# Redesigning an antibody Fv against a MerR family regulator

The target is a MerR family DNA-binding transcriptional regulator from Planctomycetota, and the sequence shown may be only one domain of it.

Target sequence: MLGLEAFVRVKQAAAMLGVSPNTIRAWGADGKIPEYRHPVNNYRLYKLADLEKLLRQLEKSVSRISPTERRPKSR

The starting binder is an antibody Fv, with residues numbered sequentially along each chain: VH: QVQLVQSGGGLVKPGGSLRLSCAASGFIFSKQIMSWIRQAPGKGLEWVSDIYQDGNKKEYADFVKGRLTISRDNVKNSMYLHMNSLRVEDTAVYYCARSFVGFDVWGQGTLVTVSA VL: EIVMTQSPGTLSLSPGETATLSCRASQMIEFNQVAWYQQRRGQAPRLLIYGASNRYTDTPDRFRGSGSGTDFILTISRLEPEDFAVYYCQYFGSPPLTFGQGTKLEIK

In silico complex, binder last:
């Protein structure tokens, strides 16, 4: 399973989505994004495909809002 | 629709300067990492630089050697490449791109020609 | 720095055939952080595949990415006339984000 999918760790996921690492951890804990664990070192991992899906959902939502409106804080 | 529109470019002599612009629309620009990629005539793609969301964190390819500077204006949804001390080997089409799972949105490209 | 080496440099095939394009990394690529791009003559590149095997939006299902570690492959089945273009693989992990030199897929 892991060998067929591309993953990123918390810091890269945060950078990709423009949020803090703590926000990514919170979203994983709350089930807002699927979270996986590296089988050797237990690091949090996030699938690139799940992050791409999330970005599409966020962009669809934002199309009804002014471009200058900031995203609400998670939690 | 998600779009990047480039402007700037042209012919300059070696040692000259030029500023390239990239205007974004259709996505939240301030939430995305943005990049420049170049392609010399008849050659392959070459990554130039990344700029992170707040404009403070930047990454450059080694060949830049402090001659190119990336910046962004999140109010104007625009990114810039300021080019100094240009050399003939800097002649290329310069593309801006959004950096996400790959370079998933591209501008149309801007030609920079450096010739004596 | 990770060097991406593509082969062959040029691949000559006919519509309907299957193309196999190779990309080899100079060192192990953790988490399959490899992208593939298509560039038709006179156009900007477009993203086809991300994460070695995920098709990007609007990428036809005849484009398949595979591989891991140091060896990555783009397979294009049932070639259409519009598929004859240049293809680039790319390391898309931590900078520098290096491209391969390209494979030109041309009509036989």
């Amino acid at each position: 399973m892991l060998g067929l999918e591309a993953f990123v760790r918390v810091k890269q996921a945060a950078a990709m989505l423009g949020v803090s690492p703590n926000t990514i951890r919170a979203w994983g804990a709350d089930g807002k994004i699927p979270e996986y664990r590296h089988p050797v070192n237990n690091y949090r991992l996030y699938k690139l495909a799940d992050l791409e899906k999330l970005l599409r959902q966020l962009e669809k939502s934002v199309s009804r809002i002014s471009p200058t409106e900031r995203r609400p804080k998670s939690r | 629709q998600v779009q990047l529109v480039q402007s700037g470019g042209g012919l300059v002599k070696p040692g000259g300067s030029l500023r390239l612009s990239c205007a974004a629309s259709g996505f939240i620009f301030s939430k995305q990492i943005m990049s420049w990629i170049r392609q010399a005539p008849g050659k392959g793609l070459e990554w130039v630089s990344d700029i992170y969301q707040d404009g403070n964190k930047k990454e450059y390819a080694d060949f830049v050697k402090g001659r190119l500077t990336i910046s962004r204006d999140n109010v104007k949804n625009s990114m810039y490449l300021h080019m100094n001390s240009l050399r003939v080997e800097d002649t290329a089409v310069y593309y801006c791109a959004r950096s996400f799972v790959g370079f998933d949105v591209w501008g149309q490209g801007t030609l920079v020609t450096v010739s004596a | 720095e990770i060097v991406m080496t593509q082969s062959p440099g040029t691949l000559s095939l006919s519509p309907g055939e299957t193309a196999t394009l190779s990309c080899r990394a100079s060192q192990m690529i953790e988490f399959n952080q490899v992208a593939w791009y298509q560039q038709r003559r006179g156009q900007a590149p477009r993203l086809l595949i991300y994460g070695a095997s995920n098709r990007y939006t609007d990428t036809p299902d005849r484009f398949r990415g595979s591989g891991s570690g140091t060896d990555f492959i783009l397979t294009i089945s049932r070639l259409e006339p519009e598929d004859f273009a240049v293809y680039y693989c790319q390391y898309f992990g931590s900078p520098p984000l290096t491209f391969g030199q390209g494979t030109k897929l041309e009509i036989k």

Every structure and every outcome below was calculated from models of the interface; nothing was tested in the lab.

## Step 1: VH I33V/VL Y50L

The starting design served as the first template, the best design so far against which each step is compared. VH I33 packed against A15 of the target, and VL Y50 lay against target residues L48, A49 and E52. Introduced into the template, the pair of replacements produced a large predicted loss in binding, so the template stayed as it was. The model no longer placed the binder reliably, leaving no new contacts to read. One likely factor is that leucine at VL 50 lacks tyrosine's aromatic ring.

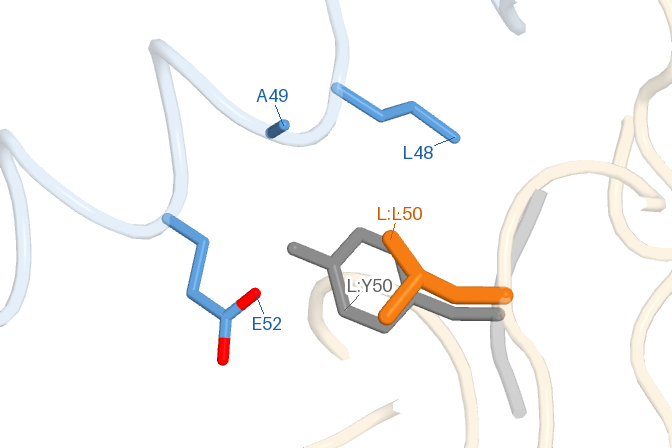
VL Y50L in close-up, with the old side chain in gray, the new one in orange and target residues L48, A49 and E52 in blue. Dashes in these pictures mark polar contacts in a single prediction; only those that persist from model to model count as bonds in the text.

## Step 2: VH K31Q/VL F31V

Two residues numbered 31 changed, one per chain. The side chain of VH K31 hydrogen-bonded to the backbone of target G18, while VL F31 packed on the target's F7, H38 and L45. The K31Q/F31V replacements strongly compromised predicted affinity for the target, and the template was kept. With no dependable docking for the variant, its contacts are unknown. Valine is smaller than phenylalanine and not aromatic, so it probably covered less of the patch around F7 and L45.

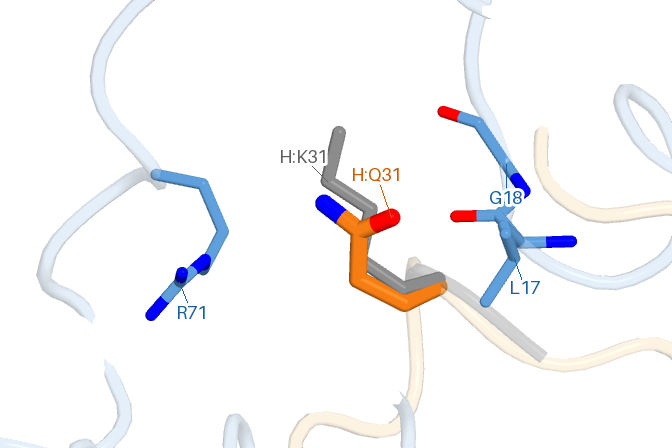
VH K31Q, with the variant laid onto the earlier design's pose, near target residues L17, G18 and R71.

## Step 3: VH Q32Y/VH F100V

VH Q32 made only slight contact with target residues M16 and L55. VH F100 was far more engaged, packing on M16, L17, L51, E52 and L55. Predicted affinity following Q32Y/F100V, with the template as reference, decreased sharply, and neither replacement was carried forward. The modelled complex lost its definition, so there was no new interface to describe. The likeliest weakness is F100V: valine offers much less greasy surface to a largely hydrophobic stretch of the target.

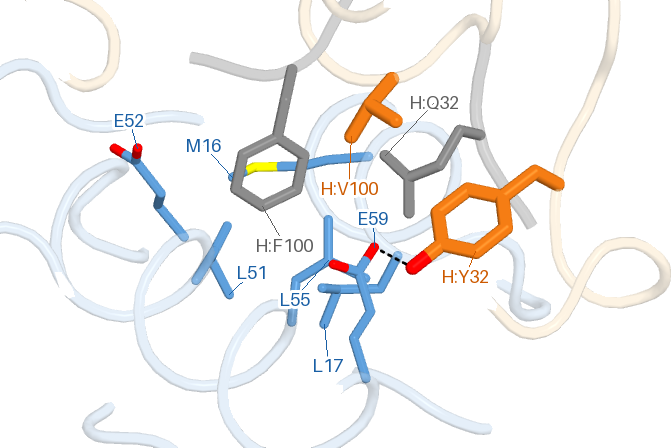
VH F100V and VH Q32Y, with target residues M16, L17, L51, E52, L55 and E59.

## Step 4: VH I28D/VH Q32S/VH R98V/VL Y56Q

This step touched four positions. VH I28 packed on target V62, VH Q32 grazed M16 and L55, VH R98 formed a salt bridge with E59, and VL Y56 lightly touched E52 and R56. Introduced into the template, the four replacements together produced a large predicted loss in binding, and the template was retained. No trustworthy arrangement of the two proteins emerged. Valine carries no charge, so it could not have paired with E59 as R98 did, though the other three changes may have contributed.

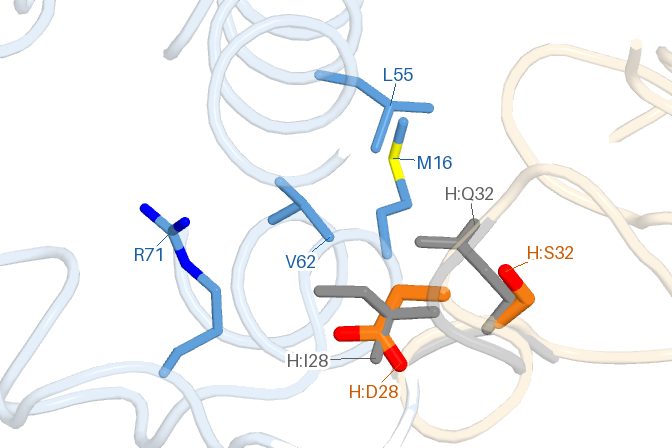
VH I28D and VH Q32S, laid onto the earlier design's pose, near target residues M16, L55, V62 and R71.

## Step 5: VH I28T/VH Y52V/VH F100N/VL Y56H

VH I28 again started from its contact with target V62, and VH F100 from its broad packing on M16, L17, L51, E52 and L55. VH Y52 had only a light touch on A15, and VL Y56 a light one on E52 and R56. The combined replacements severely compromised predicted affinity for the target, so the template did not change. The variant's position on the target could not be modelled with confidence. Asparagine is small and polar, probably a poor substitute for phenylalanine against so many hydrophobic side chains.

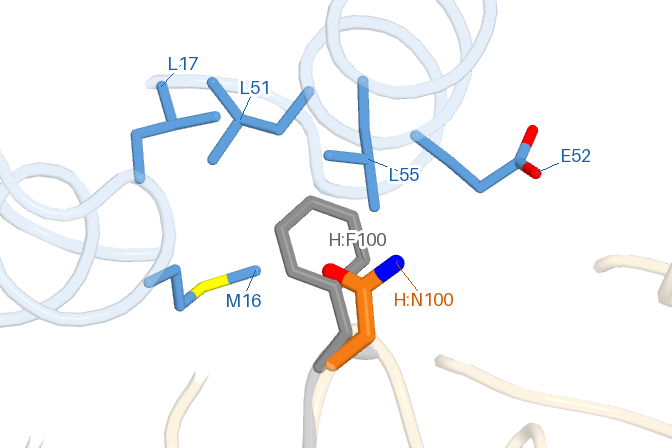
VH F100N, laid onto the earlier design's pose, with target residues M16, L17, L51, E52 and L55.

## Step 6: VH I33G/VH F100Y/VL N32L/VL Y50L

Here VH I33 packed on target A15 and VH F100 on its usual group of five residues. On the light chain, the side chain of N32 hydrogen-bonded to the backbone of G3, and Y50 packed on L48, A49 and E52. Predicted affinity following the four replacements, with the template as reference, fell by a large margin, and all four were dropped. Contacts could not be assigned afterwards. F100Y is the mildest change, keeping the ring but adding a polar hydroxyl, which may not suit a greasy site; the step cannot separate its effect from the others.

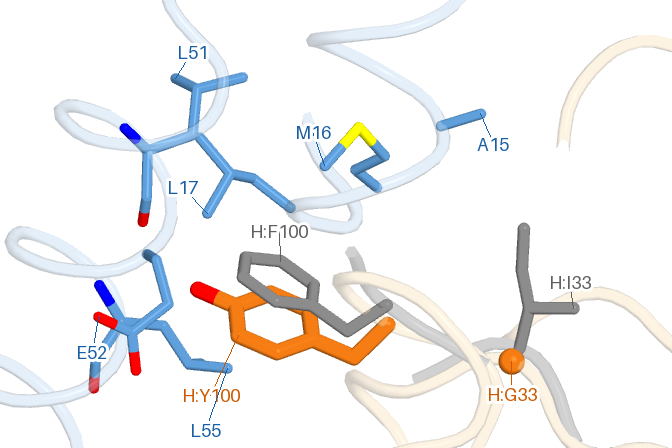
VH F100Y and VH I33G, laid onto the earlier design's pose, with target residues A15, M16, L17, L51, E52 and L55.

## Step 7: VL N32T/VL G51M

Both replacements fell in the light chain. The N32 side chain hydrogen-bonded to the backbone of target G3, while G51 lightly touched A6 and L48. Introduced into the template, N32T/G51M produced a large predicted loss in binding, leaving the template unchanged. The model gave no settled interface for the variant. Methionine puts a long side chain where glycine had none, so crowding near A6 and L48 is a plausible cause.

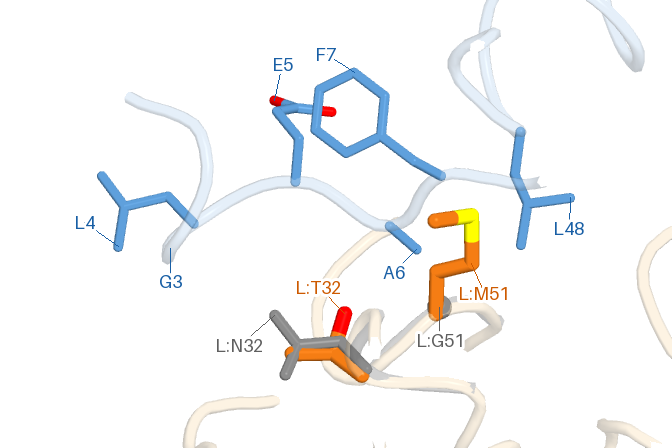
VL N32T and VL G51M, laid onto the earlier design's pose, with target residues G3, L4, E5, A6, F7 and L48.

## Step 8: VH I33L/VL G93R

VH I33 packed on target A15, and VL G93 just reached Q12. The I33L/G93R replacements boosted predicted affinity for the target, and this design became the new template. Its new contacts were modest. L33 touched A15 more lightly than isoleucine had, and R93 still only brushed Q12. Elsewhere, VH F27 came to pack on E59, while VL S53 lost its hydrogen bond to the backbone of L4. These shifts do not clearly explain the gain, nor show which replacement supplied it.

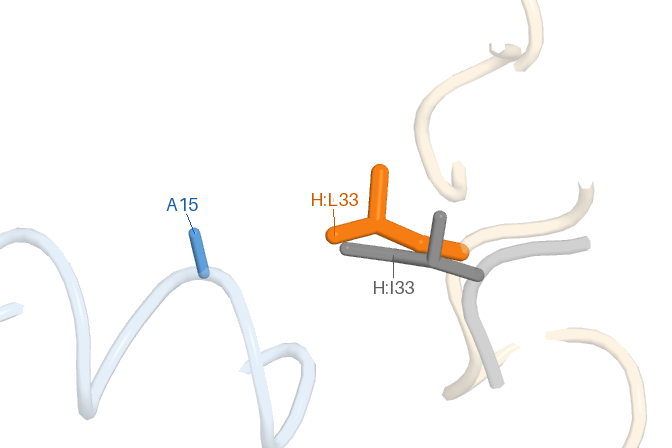
VH I33L in close-up beside target residue A15.

## Step 9: VH I28A/VL Q33Y

In the new template, VH I28 still packed on target V62, and VL Q33 hydrogen-bonded to Q12. Predicted affinity following I28A/Q33Y, with the template as reference, decreased sharply, and the template stood. No reliable complex was modelled. Alanine is smaller than isoleucine and tyrosine bulkier than glutamine, but the missing interface leaves open which change, if either alone, did the harm.

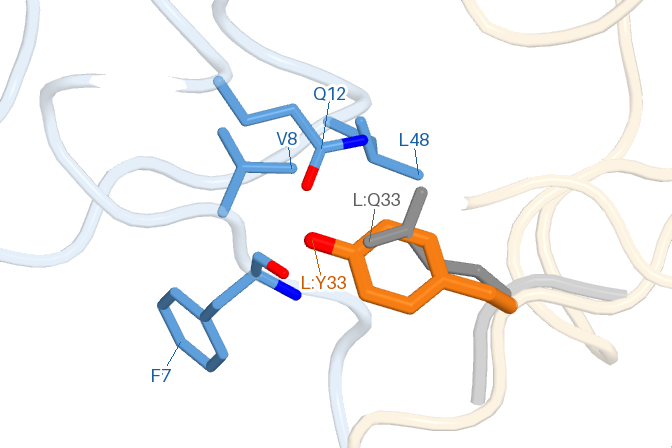
VL Q33Y, laid onto the earlier design's pose, with target residues F7, V8, Q12 and L48.

## Step 10: VH R98W/VH V101K/VL F31W/VL Y56H

VH R98 held its salt bridge with target E59, and VH V101 packed on L48 and E52. In the light chain, F31 packed on F7 and L45, and Y56 on E52. Introduced into the template, these four replacements produced a large predicted loss in binding and were not kept. The binder's placement became too uncertain to interpret. As with valine earlier, tryptophan at VH 98 could not supply the positive charge that E59 had been paired with, which may account for part of the loss.

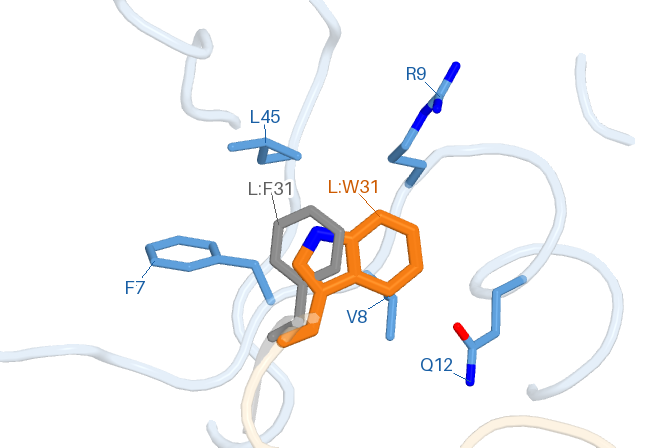
VL F31W, laid onto the earlier design's pose, with target residues F7, V8, R9, Q12 and L45.

## Step 11: VL Q33Y/VL T57W

VL Q33 hydrogen-bonded to target Q12, and VL T57 both hydrogen-bonded to and packed on R56. The Q33Y/T57W replacements strongly compromised predicted affinity for the target, so the template from step 8 remained in place. Again there was no credible interface to inspect. Both changes swapped a modest polar side chain for a large aromatic one, but the contacts cannot say why the pair failed.

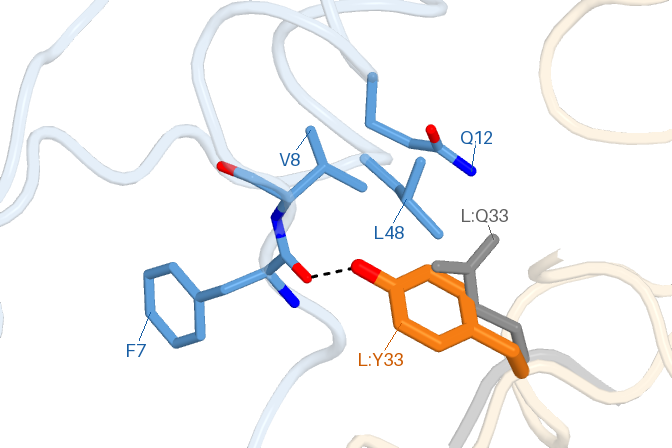
VL Q33Y in close-up, with target residues F7, V8, Q12 and L48.

## Step 12: VH R98G/VL Y50E

The template's VH R98 formed a salt bridge with target E59, and its VL Y50 packed on L48, A49 and E52. Predicted affinity following R98G/Y50E, with the template as reference, decreased by a large margin, and the template was kept. This time the binder settled in a different pose. G98 had no steady contact with the target, while E50 formed a salt bridge with R9. That new charge pair apparently did not make up for what was lost, including the pairing with E59, which glycine has no side chain to provide.

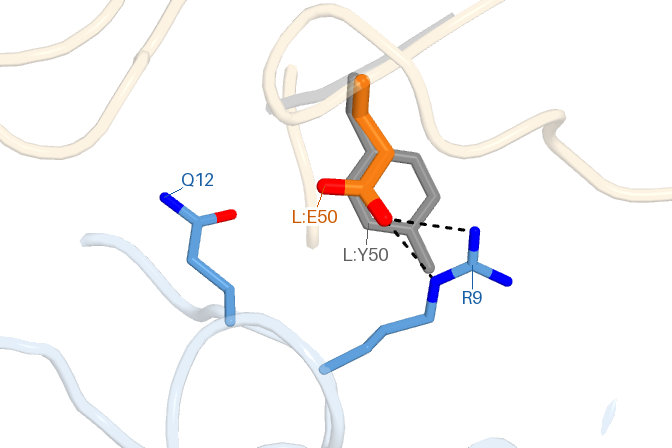
VL Y50E, with the old binder laid onto the new pose, near target residues R9 and Q12.

## Step 13: VH I28L/VL G51P

VH I28 packed on target V62, and VL G51 made slight contact with A6 and L48. Introduced into the template, I28L/G51P produced a large predicted loss in binding, and neither replacement went forward. The modelled placement was not dependable. I28L keeps a greasy side chain of the same size, whereas proline is much more rigid than glycine, so G51P is the more likely culprit, though the two were not tested apart.

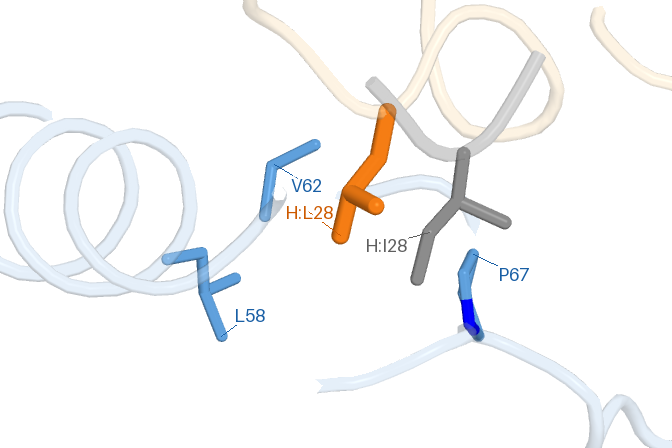
VH I28L in close-up, with target residues L58, V62 and P67.

## Step 14: VL F31W/VL Y56W

VL F31 packed on target F7 and L45, and VL Y56 packed on E52. The F31W/Y56W replacements severely compromised predicted affinity for the target, so the template was unchanged. No firm contacts could be recovered. Tryptophan is larger than either residue it replaced, and the extra bulk may not have fitted, even with aromatic character preserved.

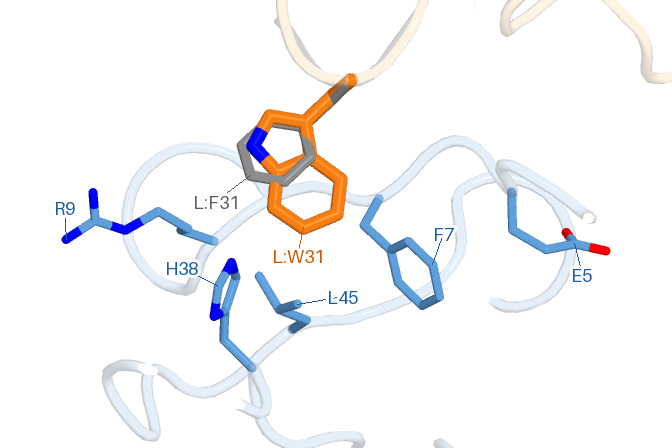
VL F31W, laid onto the earlier design's pose, with target residues E5, F7, R9, H38 and L45.

## Step 15: VH G26R/VH L33R/VL Q33Y/VL T57W

VH G26 barely met target E59, and VH L33 barely met A15. VL Q33 hydrogen-bonded to Q12, while VL T57 hydrogen-bonded to and packed on R56. Predicted affinity following the four replacements, with the template as reference, increased, and the design became the new template.

VL Y33 now packed on A6, V8 and L48, and its side chain hydrogen-bonded to the backbone of F7. W57 kept the packing on R56 but not the hydrogen bond. VL Y50 gained a hydrogen bond to E52, while VL F31 lost its contacts with F7 and L45. Step 11 had tried the same light-chain pair without the arginines, so adding G26R and L33R together turned a predicted loss into a gain. Neither arginine made steady contact, so the contacts do not show how.

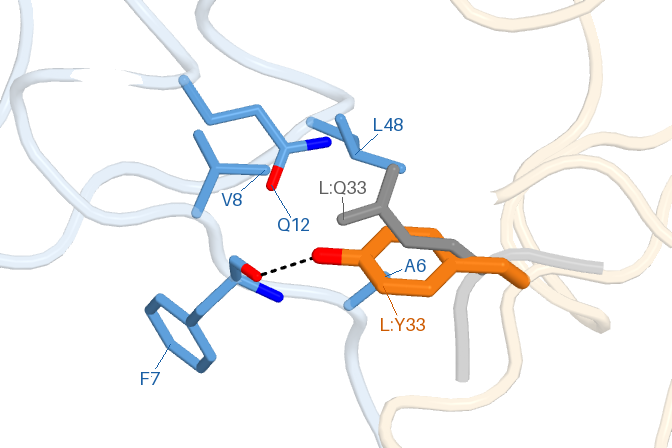
VL Q33Y in close-up, with target residues A6, F7, V8, Q12 and L48.

## Step 16: VH I28A/VH S99L

In this template neither VH I28 nor VH S99 had steady contact with the target. Introduced into it, I28A/S99L produced a predicted gain in binding, and both replacements were carried forward. A28 and L99 made no steady contacts either. The changes appeared elsewhere: VL F31 and N32 now packed on target A6, and the N32 side chain hydrogen-bonded to the backbone of F7. In exchange, VH V101 lost its contact with L48, and VL Y33 lost both its contact with L48 and its hydrogen bond to F7. Any benefit was therefore indirect, and its cause is unclear.

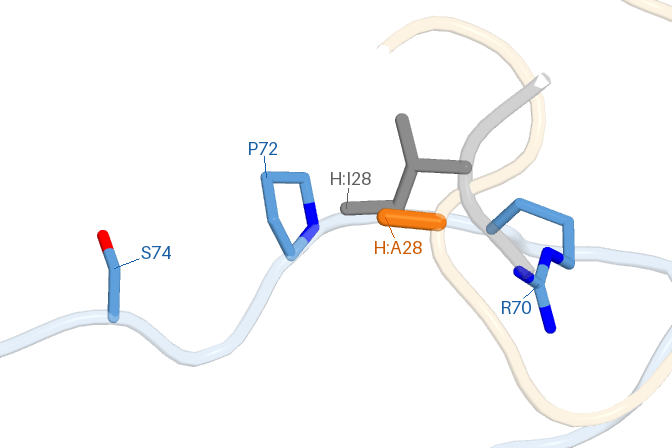
VH I28A in close-up, with target residues R70, P72 and S74.

## Step 17: VH F29L/VH Y52R/VH V101T/VL W57T

VH F29 and VH Y52 had no steady contact with the target, VH V101 packed on E52, and VL W57 packed on R56. The four replacements strongly compromised predicted affinity for the target, and the template from step 16 was retained. The pose shifted. T101 packed on L48, VL T57 hydrogen-bonded to E52, and VL F92 picked up L48. Against that, VH F27 lost E59, and VL F31 and N32 both lost A6. The new contacts probably did not repay those losses, though no single replacement can be blamed.

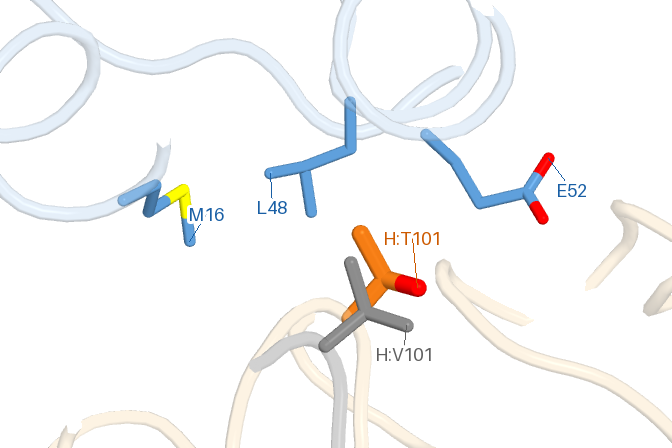
VH V101T in close-up, with target residues M16, L48 and E52.

## The best design

The best design overall was the one from step 16, with a large predicted improvement over the start. It carries VH G26R, I28A, I33R and S99L, and VL Q33Y, T57W and G93R.

Final design: VH: QVQLVQSGGGLVKPGGSLRLSCAASRFAFSKQRMSWIRQAPGKGLEWVSDIYQDGNKKEYADFVKGRLTISRDNVKNSMYLHMNSLRVEDTAVYYCARLFVGFDVWGQGTLVTVSA VL: EIVMTQSPGTLSLSPGETATLSCRASQMIEFNYVAWYQQRRGQAPRLLIYGASNRYWDTPDRFRGSGSGTDFILTISRLEPEDFAVYYCQYFRSPPLTFGQGTKLEIK

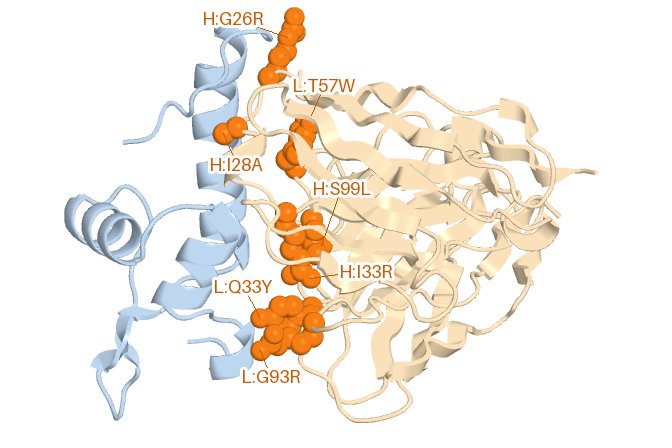
The whole final complex, with the target in pale blue, the binder in pale orange and the side chains that differ from the start as orange spheres.

## What this target wants from a binder

The predictions favor a large, greasy aromatic at VH 100, where F100 packs on target residues M16, L17, L51, E52 and L55. Valine, asparagine and tyrosine all appeared only in losing combinations. Beside it, VH 98 should stay arginine to pair with E59; the uncharged valine, tryptophan and glycine never succeeded there.

In the light chain, tyrosine suits position 50, against L48, A49 and E52, and neither leucine nor glutamate replaced it well. Phenylalanine is the safest choice at 31, since both smaller valine and larger tryptophan fared badly. N32 is worth keeping for its hydrogen bonding and its contact with A6, and G51 is best left without a bulky or rigid side chain. These lessons remain tentative, because every replacement was tried alongside at least one other.

The edge of the heavy chain looks more adaptable. Position 33 accepted leucine and then arginine, and position 28 accepted alanine once it no longer touched the target. Context matters as well: tyrosine at VL 33 and tryptophan at VL 57 failed together, then featured in a winning design once two heavy-chain arginines joined them. The predictions therefore favor holding the central aromatics and the E59 salt bridge fixed, while exploring the surrounding positions in combination.